Designing a minibinder for an ArnR1-like winged helix-turn-helix protein

The target is an ArnR1-like winged helix-turn-helix domain-containing protein from Acidobacteriota.

Target sequence: MSEMRERVLAMFNEWGKEALDLHELFEAGGNDPRARTEVFDTVEQLVKEGLLEERGNDFYALTTKGKRLIK

Starting binder sequence: HLSKKELEKKAEKIIKKVRKKLPKLPKTEKGEEEKVAAKKIAMFVKEAFYTGEEPYVEFLKELYDEFKEKFPDSPVADKLEELVDLVEEAFQ

Backbone model:
């Protein structure tokens, strides 16, 4: 369970959005491409777990399961 | 001789071709790793053009080198190399 996982999920509450695009999600990693690769890996794992779903134009939305985790 | 905007448009066309091939990769754990790795390179190519930040050039070269080492016979390797070359050209 990584700290990045918690940060990515929390961004949906912090930004007040049901869906975030990839550029917005990369803000969790700051300006460092290597930290942004951790964001990418985390987002892909959350999709695999069914907590996020990928939408067109590189948007990611919380699923019902994901919403339950962040209250 | 292509402008940054023309290079970006060319990259977007290549990304679409890569994305069409990804579902056709083997449905094994290694094939899934290949799909995710190729997707990562394509997304960071888009991010490089989006941000205009030069550090992505070296980062993408590293990602491609790792991809080629792990998946030397990948049907998308040539297209991924072309994408990295386009980013490098855009920021030289």
């Amino acid at each position: 369970m990584s700290e990045m996982r918690e940060r990515v999920l929390a961004m949906f509450n912090e930004w007040g959005k049901e869906a975030l695009d990839l550029h917005e999600l990369f803000e969790a990693g700051g300006n460092d491409p290597r930290a942004r690769t951790e964001v990418f890996d985390t987002v892909e794992q959350l999709v695999k777990e069914g907590l996020l779903e990928e939408r067109g134009n590189d948007f990611y939305a919380l699923t019902t399961k994901g919403k339950r985790l962040i209250k | 001789h292509l402008s940054k905007k023309e290079l970006e448009k060319k990259a977007e066309k290549i990304i679409k071709k890569v994305r069409k091939k990804l579902p056709k990769l083997p449905k094994t754990e290694k094939g899934e790793e290949e799909k995710v790795a190729a997707k990562k390179i394509a997304m960071f190519v888009k991010e490089a053009f989006y941000t205009g930040e030069e550090p992505y050039v070296e980062f993408l070269k590293e990602l491609y080198d790792e991809f080629k080492e792990k998946f030397p016979d990948s049907p998308v390797a040539d297209k991924l190399e072309e994408l990295v070359d386009l980013v490098e050209e855009a920021f030289q």

All structures and binding outcomes here are computed predictions, and none has been measured.

1. Q: Assume V36Y+K40I is introduced into the starting binder. Is binding predicted to drop? A: Yes, it is predicted to drop. In the binder's second helix, Val36 grazes the target's Phe40 and Glu44, while Lys40 meets the target's Thr37 and Phe40 and forms a salt bridge with its Asp41. Isoleucine cannot make that bridge, which may matter, but the candidate has no reliably modelled position on the target, and neither change can be singled out.

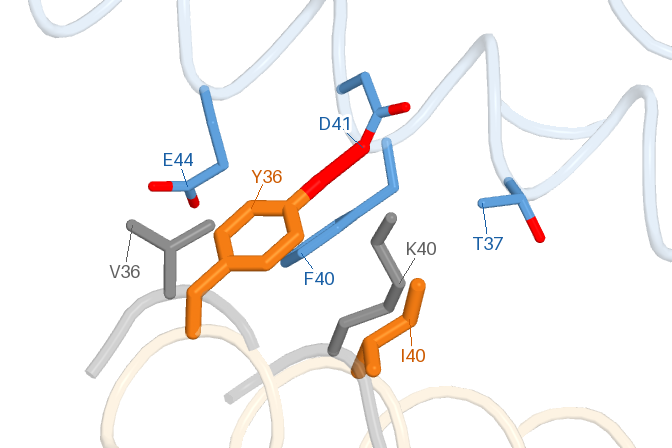
V36Y+K40I near the target's Thr37, Phe40, Asp41 and Glu44, with old side chains in gray, new ones in orange and target residues in blue. These views use one predicted model apiece and draw its polar contacts as dashes; a bond that most other predictions lack is treated as absent in the text.

2. Q: Suppose someone swaps in K40V+E47F. Is that an upgrade for binding? A: No, a large predicted downgrade. The binder's Glu47, also in the second helix, hydrogen-bonds to the target's His23, touches its Phe26 and pairs with its Arg36. Two charged anchors become nonpolar at once, a plausible cause, though the modelled complex is too uncertain to show new contacts. The starting design stays.

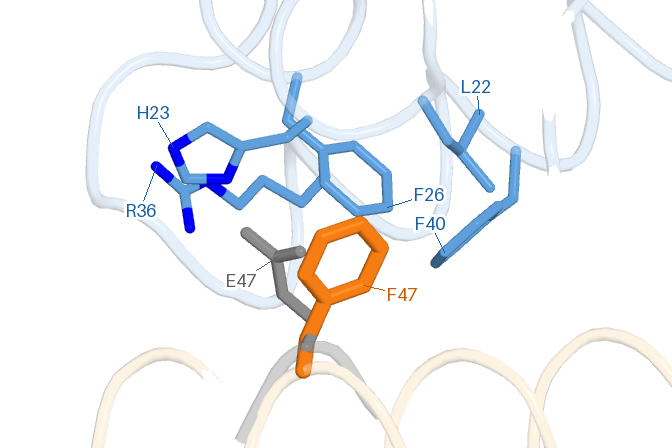
E47F with the target's Leu22, His23, Phe26, Arg36 and Phe40.

3. Q: What does F44M do to affinity for the target? A: It raises predicted affinity. The binder's Phe44, in the second helix, lies against the target's Phe26, Arg36 and Thr37; methionine keeps the first two and trades Thr37 for Pro33. A long, flexible, nonpolar chain probably fits this patch better than a rigid ring, even though the binder's Tyr56 loses a hydrogen bond to the target's Arg36. This becomes the best design so far.

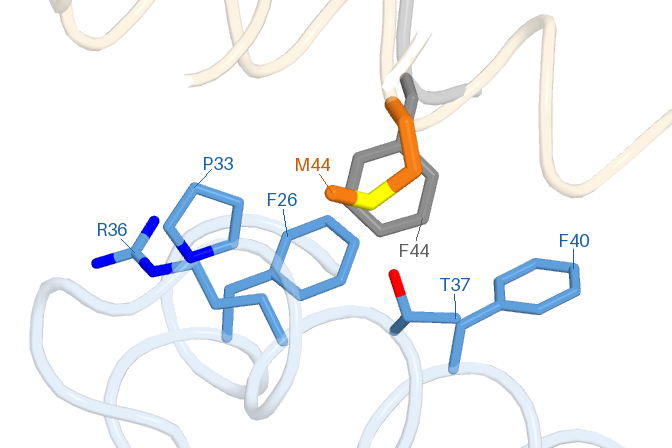
F44M with the target's Phe26, Pro33, Arg36, Thr37 and Phe40.

4. Q: Does Y50I make this a better or a worse binder? A: Neither; predicted binding stays comparable. The binder's Tyr50, late in the second helix, rests against the target's His23, and isoleucine does likewise, so the contact seems not to need an aromatic ring. Tyrosine stays.

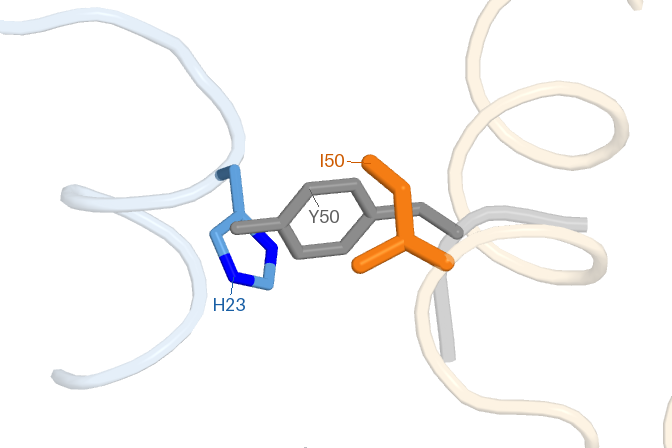
Y50I beside the target's His23.

5. Q: Is binding impaired by Y50K? A: No, it is predicted to be preserved. Lysine also leans on the target's His23, presumably through its hydrocarbon stem. The site appears to tolerate a charge without rewarding it, and the change is not kept.

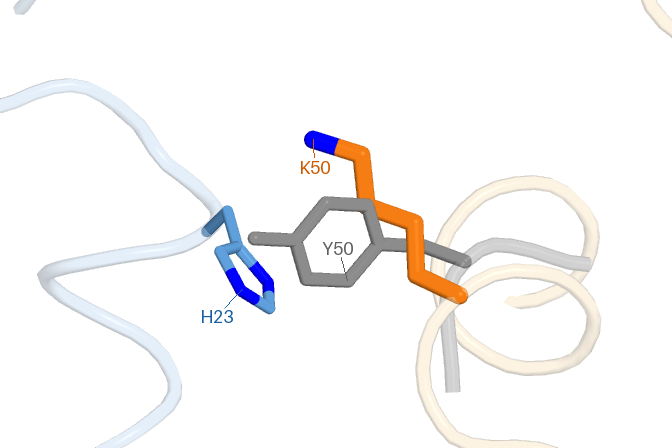
Y50K beside the target's His23.

6. Q: Assume M44F+K46R goes in. Is binding predicted to drop? A: Yes, a drop is predicted. Arginine keeps the salt bridge that the binder's Lys46 makes with the target's Asp58. Phenylalanine again touches the target's Thr37 in place of Pro33, and the binder's Met43 slips off the target's Phe40. Undoing the gain of candidate 3 is the likely cause, though arginine's share is unknown. Both changes are dropped.

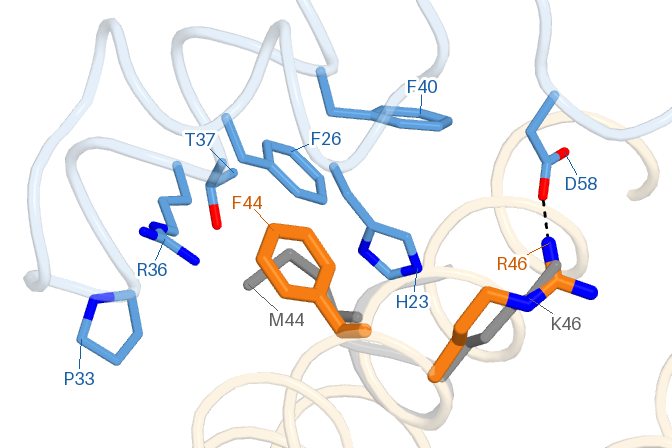
M44F+K46R with the target's His23, Phe26, Pro33, Arg36, Thr37, Phe40 and Asp58.

7. Q: Suppose we swap in E47F alone. Is that an upgrade? A: No, a predicted downgrade. The ring touches the target's His23 and Phe26, but glutamate's hydrogen bond to His23 and salt bridge to the target's Arg36 are gone. Nonpolar contact apparently cannot replace a carboxylate between these polar partners, and the binder keeps Glu47.

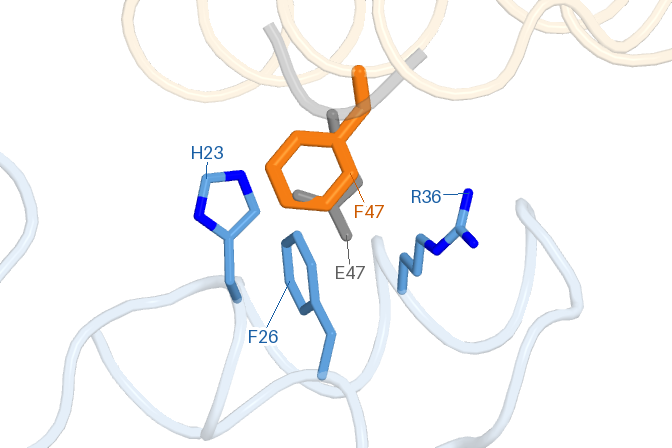
E47F with the target's His23, Phe26 and Arg36.

8. Q: What does V36H+E53Q do to affinity? A: Predicted affinity rises. Where valine only grazed the surface, the binder's His36 sits against the target's Phe40, Asp41 and Glu44 and hydrogen-bonds to Asp41; a polar ring plausibly suits this partly acidic patch. In the binder's loop, Gln53 merely brushes the target's Asn31, as glutamate did. The contacts point toward histidine, but neither change is tested alone. Both enter the best design so far.

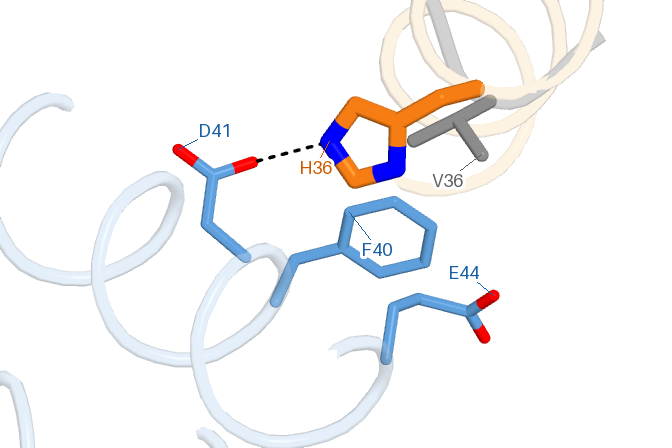
V36H with the target's Phe40, Asp41 and Glu44.

9. Q: Would you expect M44N to make a better or a worse binder? A: A much worse one, by prediction. The binder's Met44 now spans the target's Phe26, Pro33, Arg36 and Thr37, whereas asparagine offers only a hydrogen bond to Thr37. It seems too short and polar to cover the patch, so methionine stays.

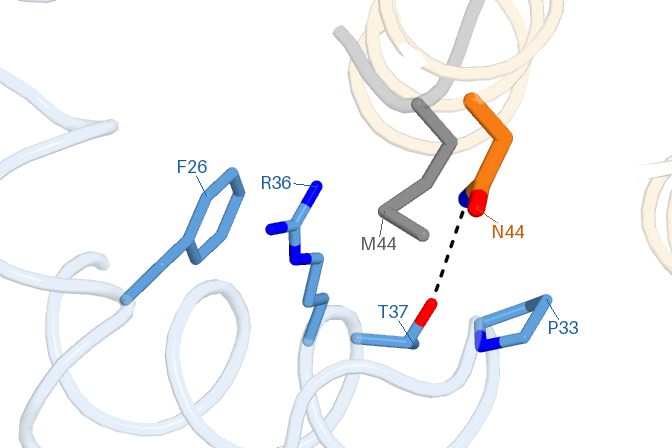
M44N with the target's Phe26, Pro33, Arg36 and Thr37.

10. Q: Is binding impaired by M44L+Y56I? A: Yes, it is predicted to be severely impaired. Leucine retains only the target's Arg36 from methionine's partners, while isoleucine, in the binder's third helix, still touches the target's Pro33 as Tyr56 did. Leucine's shorter, branched shape may lack the reach, but losing tyrosine could matter too. Neither change is kept.

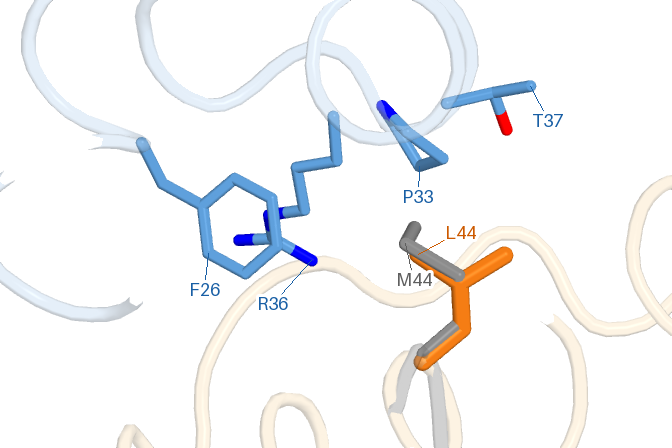
M44L with the target's Phe26, Pro33, Arg36 and Thr37.

11. Q: Assume F59E is introduced. Is binding predicted to drop? A: Yes, it is predicted to fall. The binder's Phe59, in the third helix, covers the target's Pro33, Arg34 and Thr37. Glutamate makes only a hydrogen bond to Thr37, with no bridge to Arg34, and the binder's Glu47 and Glu62 lose their salt bridges to the target's Arg36 and Arg34. An acid near arginines sounds attractive, yet here it seems to cost coverage and disturb existing pairs. The change is discarded.

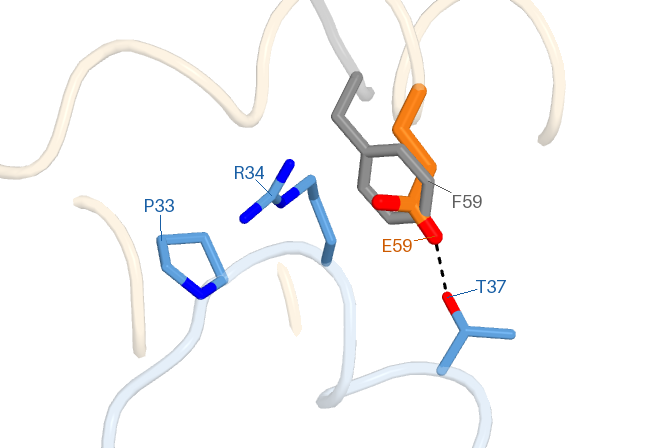
F59E with the target's Pro33, Arg34 and Thr37.

12. Q: Suppose someone swaps in M43A+P55G+K61Q. Is that an upgrade? A: Yes, a predicted upgrade. The binder's Met43, in the second helix, touches the target's Leu22 and Phe40; alanine keeps only Phe40. In the third helix, Gly55 just grazes the target's Pro33, where proline had no lasting contact, and position 61 has none before or after. The binder's Gln53 gains a hydrogen bond to the backbone of the target's Asn31. Smaller residues may let the helices settle better, but the credit cannot be divided. All three carry forward.

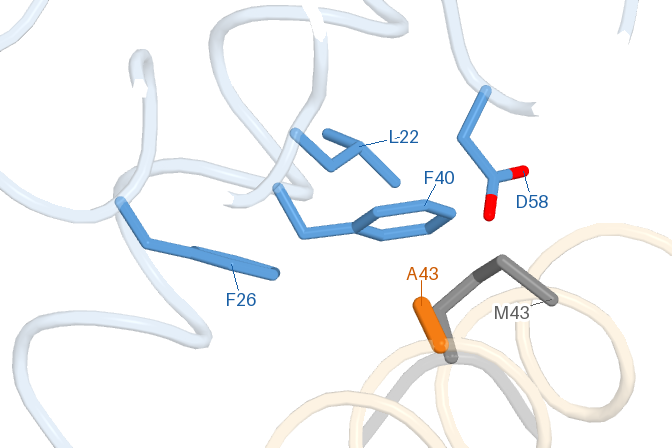
M43A with the target's Leu22, Phe26, Phe40 and Asp58.

13. Q: What does Y50I do to affinity in this newer design? A: It leaves predicted affinity about the same. Isoleucine again takes over tyrosine's contact with the target's His23, reinforcing the impression of a tolerant site. The best design so far keeps tyrosine.

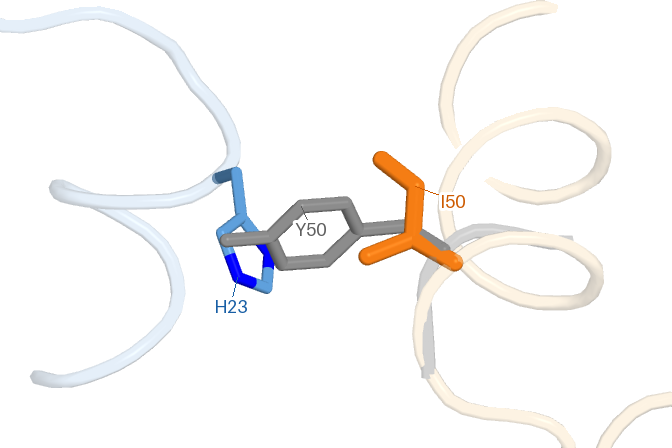
Y50I beside the target's His23.

14. Q: Does A43F give a better or a worse binder? A: A far worse binder is predicted. Phenylalanine reaches the target's Leu22, Phe26 and Asp58 but gives up alanine's contact with its Phe40, and the binder's Gln53 loses its bond to the target's Asn31. Despite having more partners, the rigid ring may wedge the surfaces out of alignment. Alanine stays.

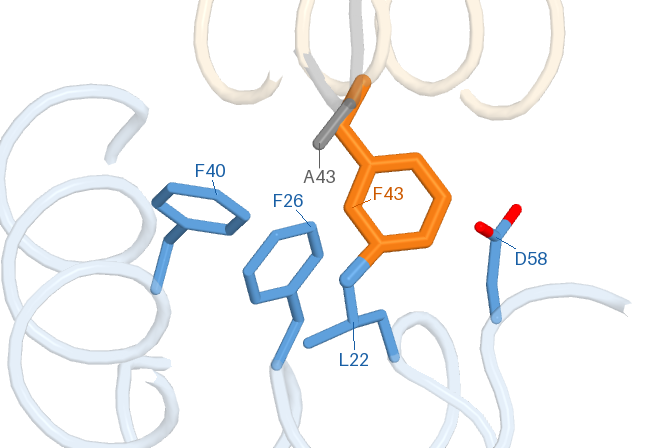
A43F with the target's Leu22, Phe26, Phe40 and Asp58.

15. Q: Is binding impaired by F59K? A: Not at all; it is predicted to be enhanced. Lysine leaves the target's Pro33 but, unlike glutamate, still lies along its Arg34 and Thr37, despite sharing Arg34's positive charge. The binder's Glu58 gains a salt bridge to that arginine, and its Tyr56 regains the hydrogen bond to the target's Arg36. These neighboring gains may outweigh the repulsion. This is now the best design so far.

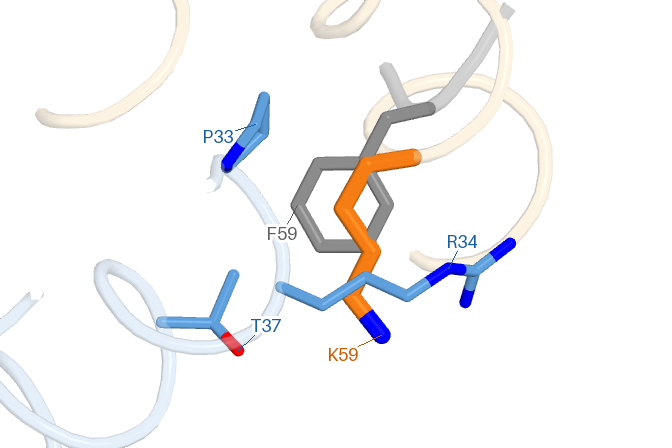
F59K with the target's Pro33, Arg34 and Thr37.

16. Q: Assume Y50Q+Y56H goes in. Is binding predicted to drop? A: Yes, it is predicted to drop sharply. Glutamine still touches the target's His23, and histidine keeps tyrosine's contact with the target's Pro33 and hydrogen bond to its Arg36, so these contacts do not explain the result. The binder's Met44, however, loses the target's Phe26 and Pro33. Since position 50 has been tolerant, suspicion falls on position 56, without proof. Both tyrosines stay.

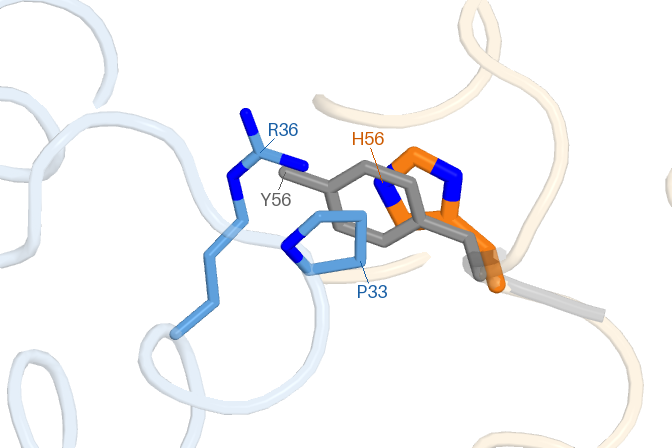
Y56H with the target's Pro33 and Arg36.

17. Q: Suppose we swap in Y56M. Is that an upgrade? A: No, a steep predicted downgrade. Methionine touches the target's Pro33 but loses the hydrogen bond to its Arg36. The binder's Met44 also loses Pro33, and its Glu58 no longer pairs with the target's Arg34. Histidine kept the hydrogen bond and that candidate also fared badly, so tyrosine's large ring may matter as a support for its neighbors. Tyrosine is retained.

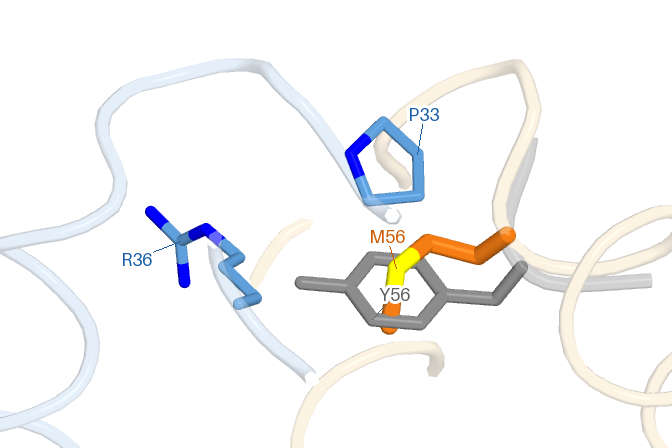
Y56M with the target's Pro33 and Arg36.

18. Q: What does K40Y do to affinity? A: It greatly lowers predicted affinity. Tyrosine touches the target's Arg36, Thr37 and Phe40 and hydrogen-bonds to Thr37, but lysine's salt bridge to the target's Asp41 disappears. The binder's Ala43 and Met44 also lose contacts. Lost charge pairing and crowding probably outweigh the additions, and lysine stays.

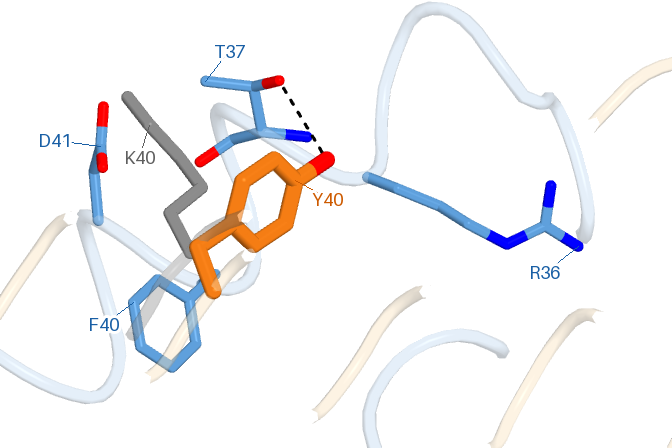
K40Y with the target's Arg36, Thr37, Phe40 and Asp41.

The best design overall is candidate 15, which carries V36H+M43A+F44M+E53Q+P55G+F59K+K61Q. It is predicted to bind far better than the start, with a confidently modelled interface.

Final binder sequence: HLSKKELEKKAEKIIKKVRKKLPKLPKTEKGEEEKHAAKKIAAMVKEAFYTGQEGYVEKLQELYDEFKEKFPDSPVADKLEELVDLVEEAFQ

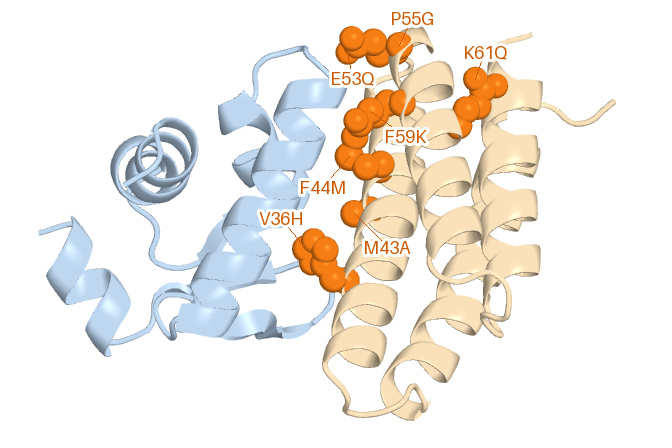
The whole final complex, with the target in pale blue, the binder in pale orange and side chains that differ from the start as orange spheres.

What does this target want from a binder? The predictions favor a long, flexible, nonpolar methionine at binder position 44, spanning the target's Phe26, Pro33, Arg36 and Thr37, and a tyrosine at 56 against the target's Pro33 and Arg36. They favor keeping the binder's Lys40 paired with the target's Asp41, and its Glu47 between the target's His23 and Arg36. At binder position 59 they prefer lysine, with the binder's Glu58 and Glu62 nearby to engage the target's Arg34. Histidine at 36 and alanine at 43 also look suitable, though each arrived with other changes, while position 50 accepts tyrosine, isoleucine or lysine. The binder's Arg19, Lys39 and Lys46 bridge to acidic target residues, but none is tested alone.

The predictions argue against an aromatic ring at binder positions 40, 43, 44 or 47, a short polar residue at 44, an acid at 59, and replacing Tyr56. They disfavor extra contacts that come at the cost of an established salt bridge or a neighbor's fit.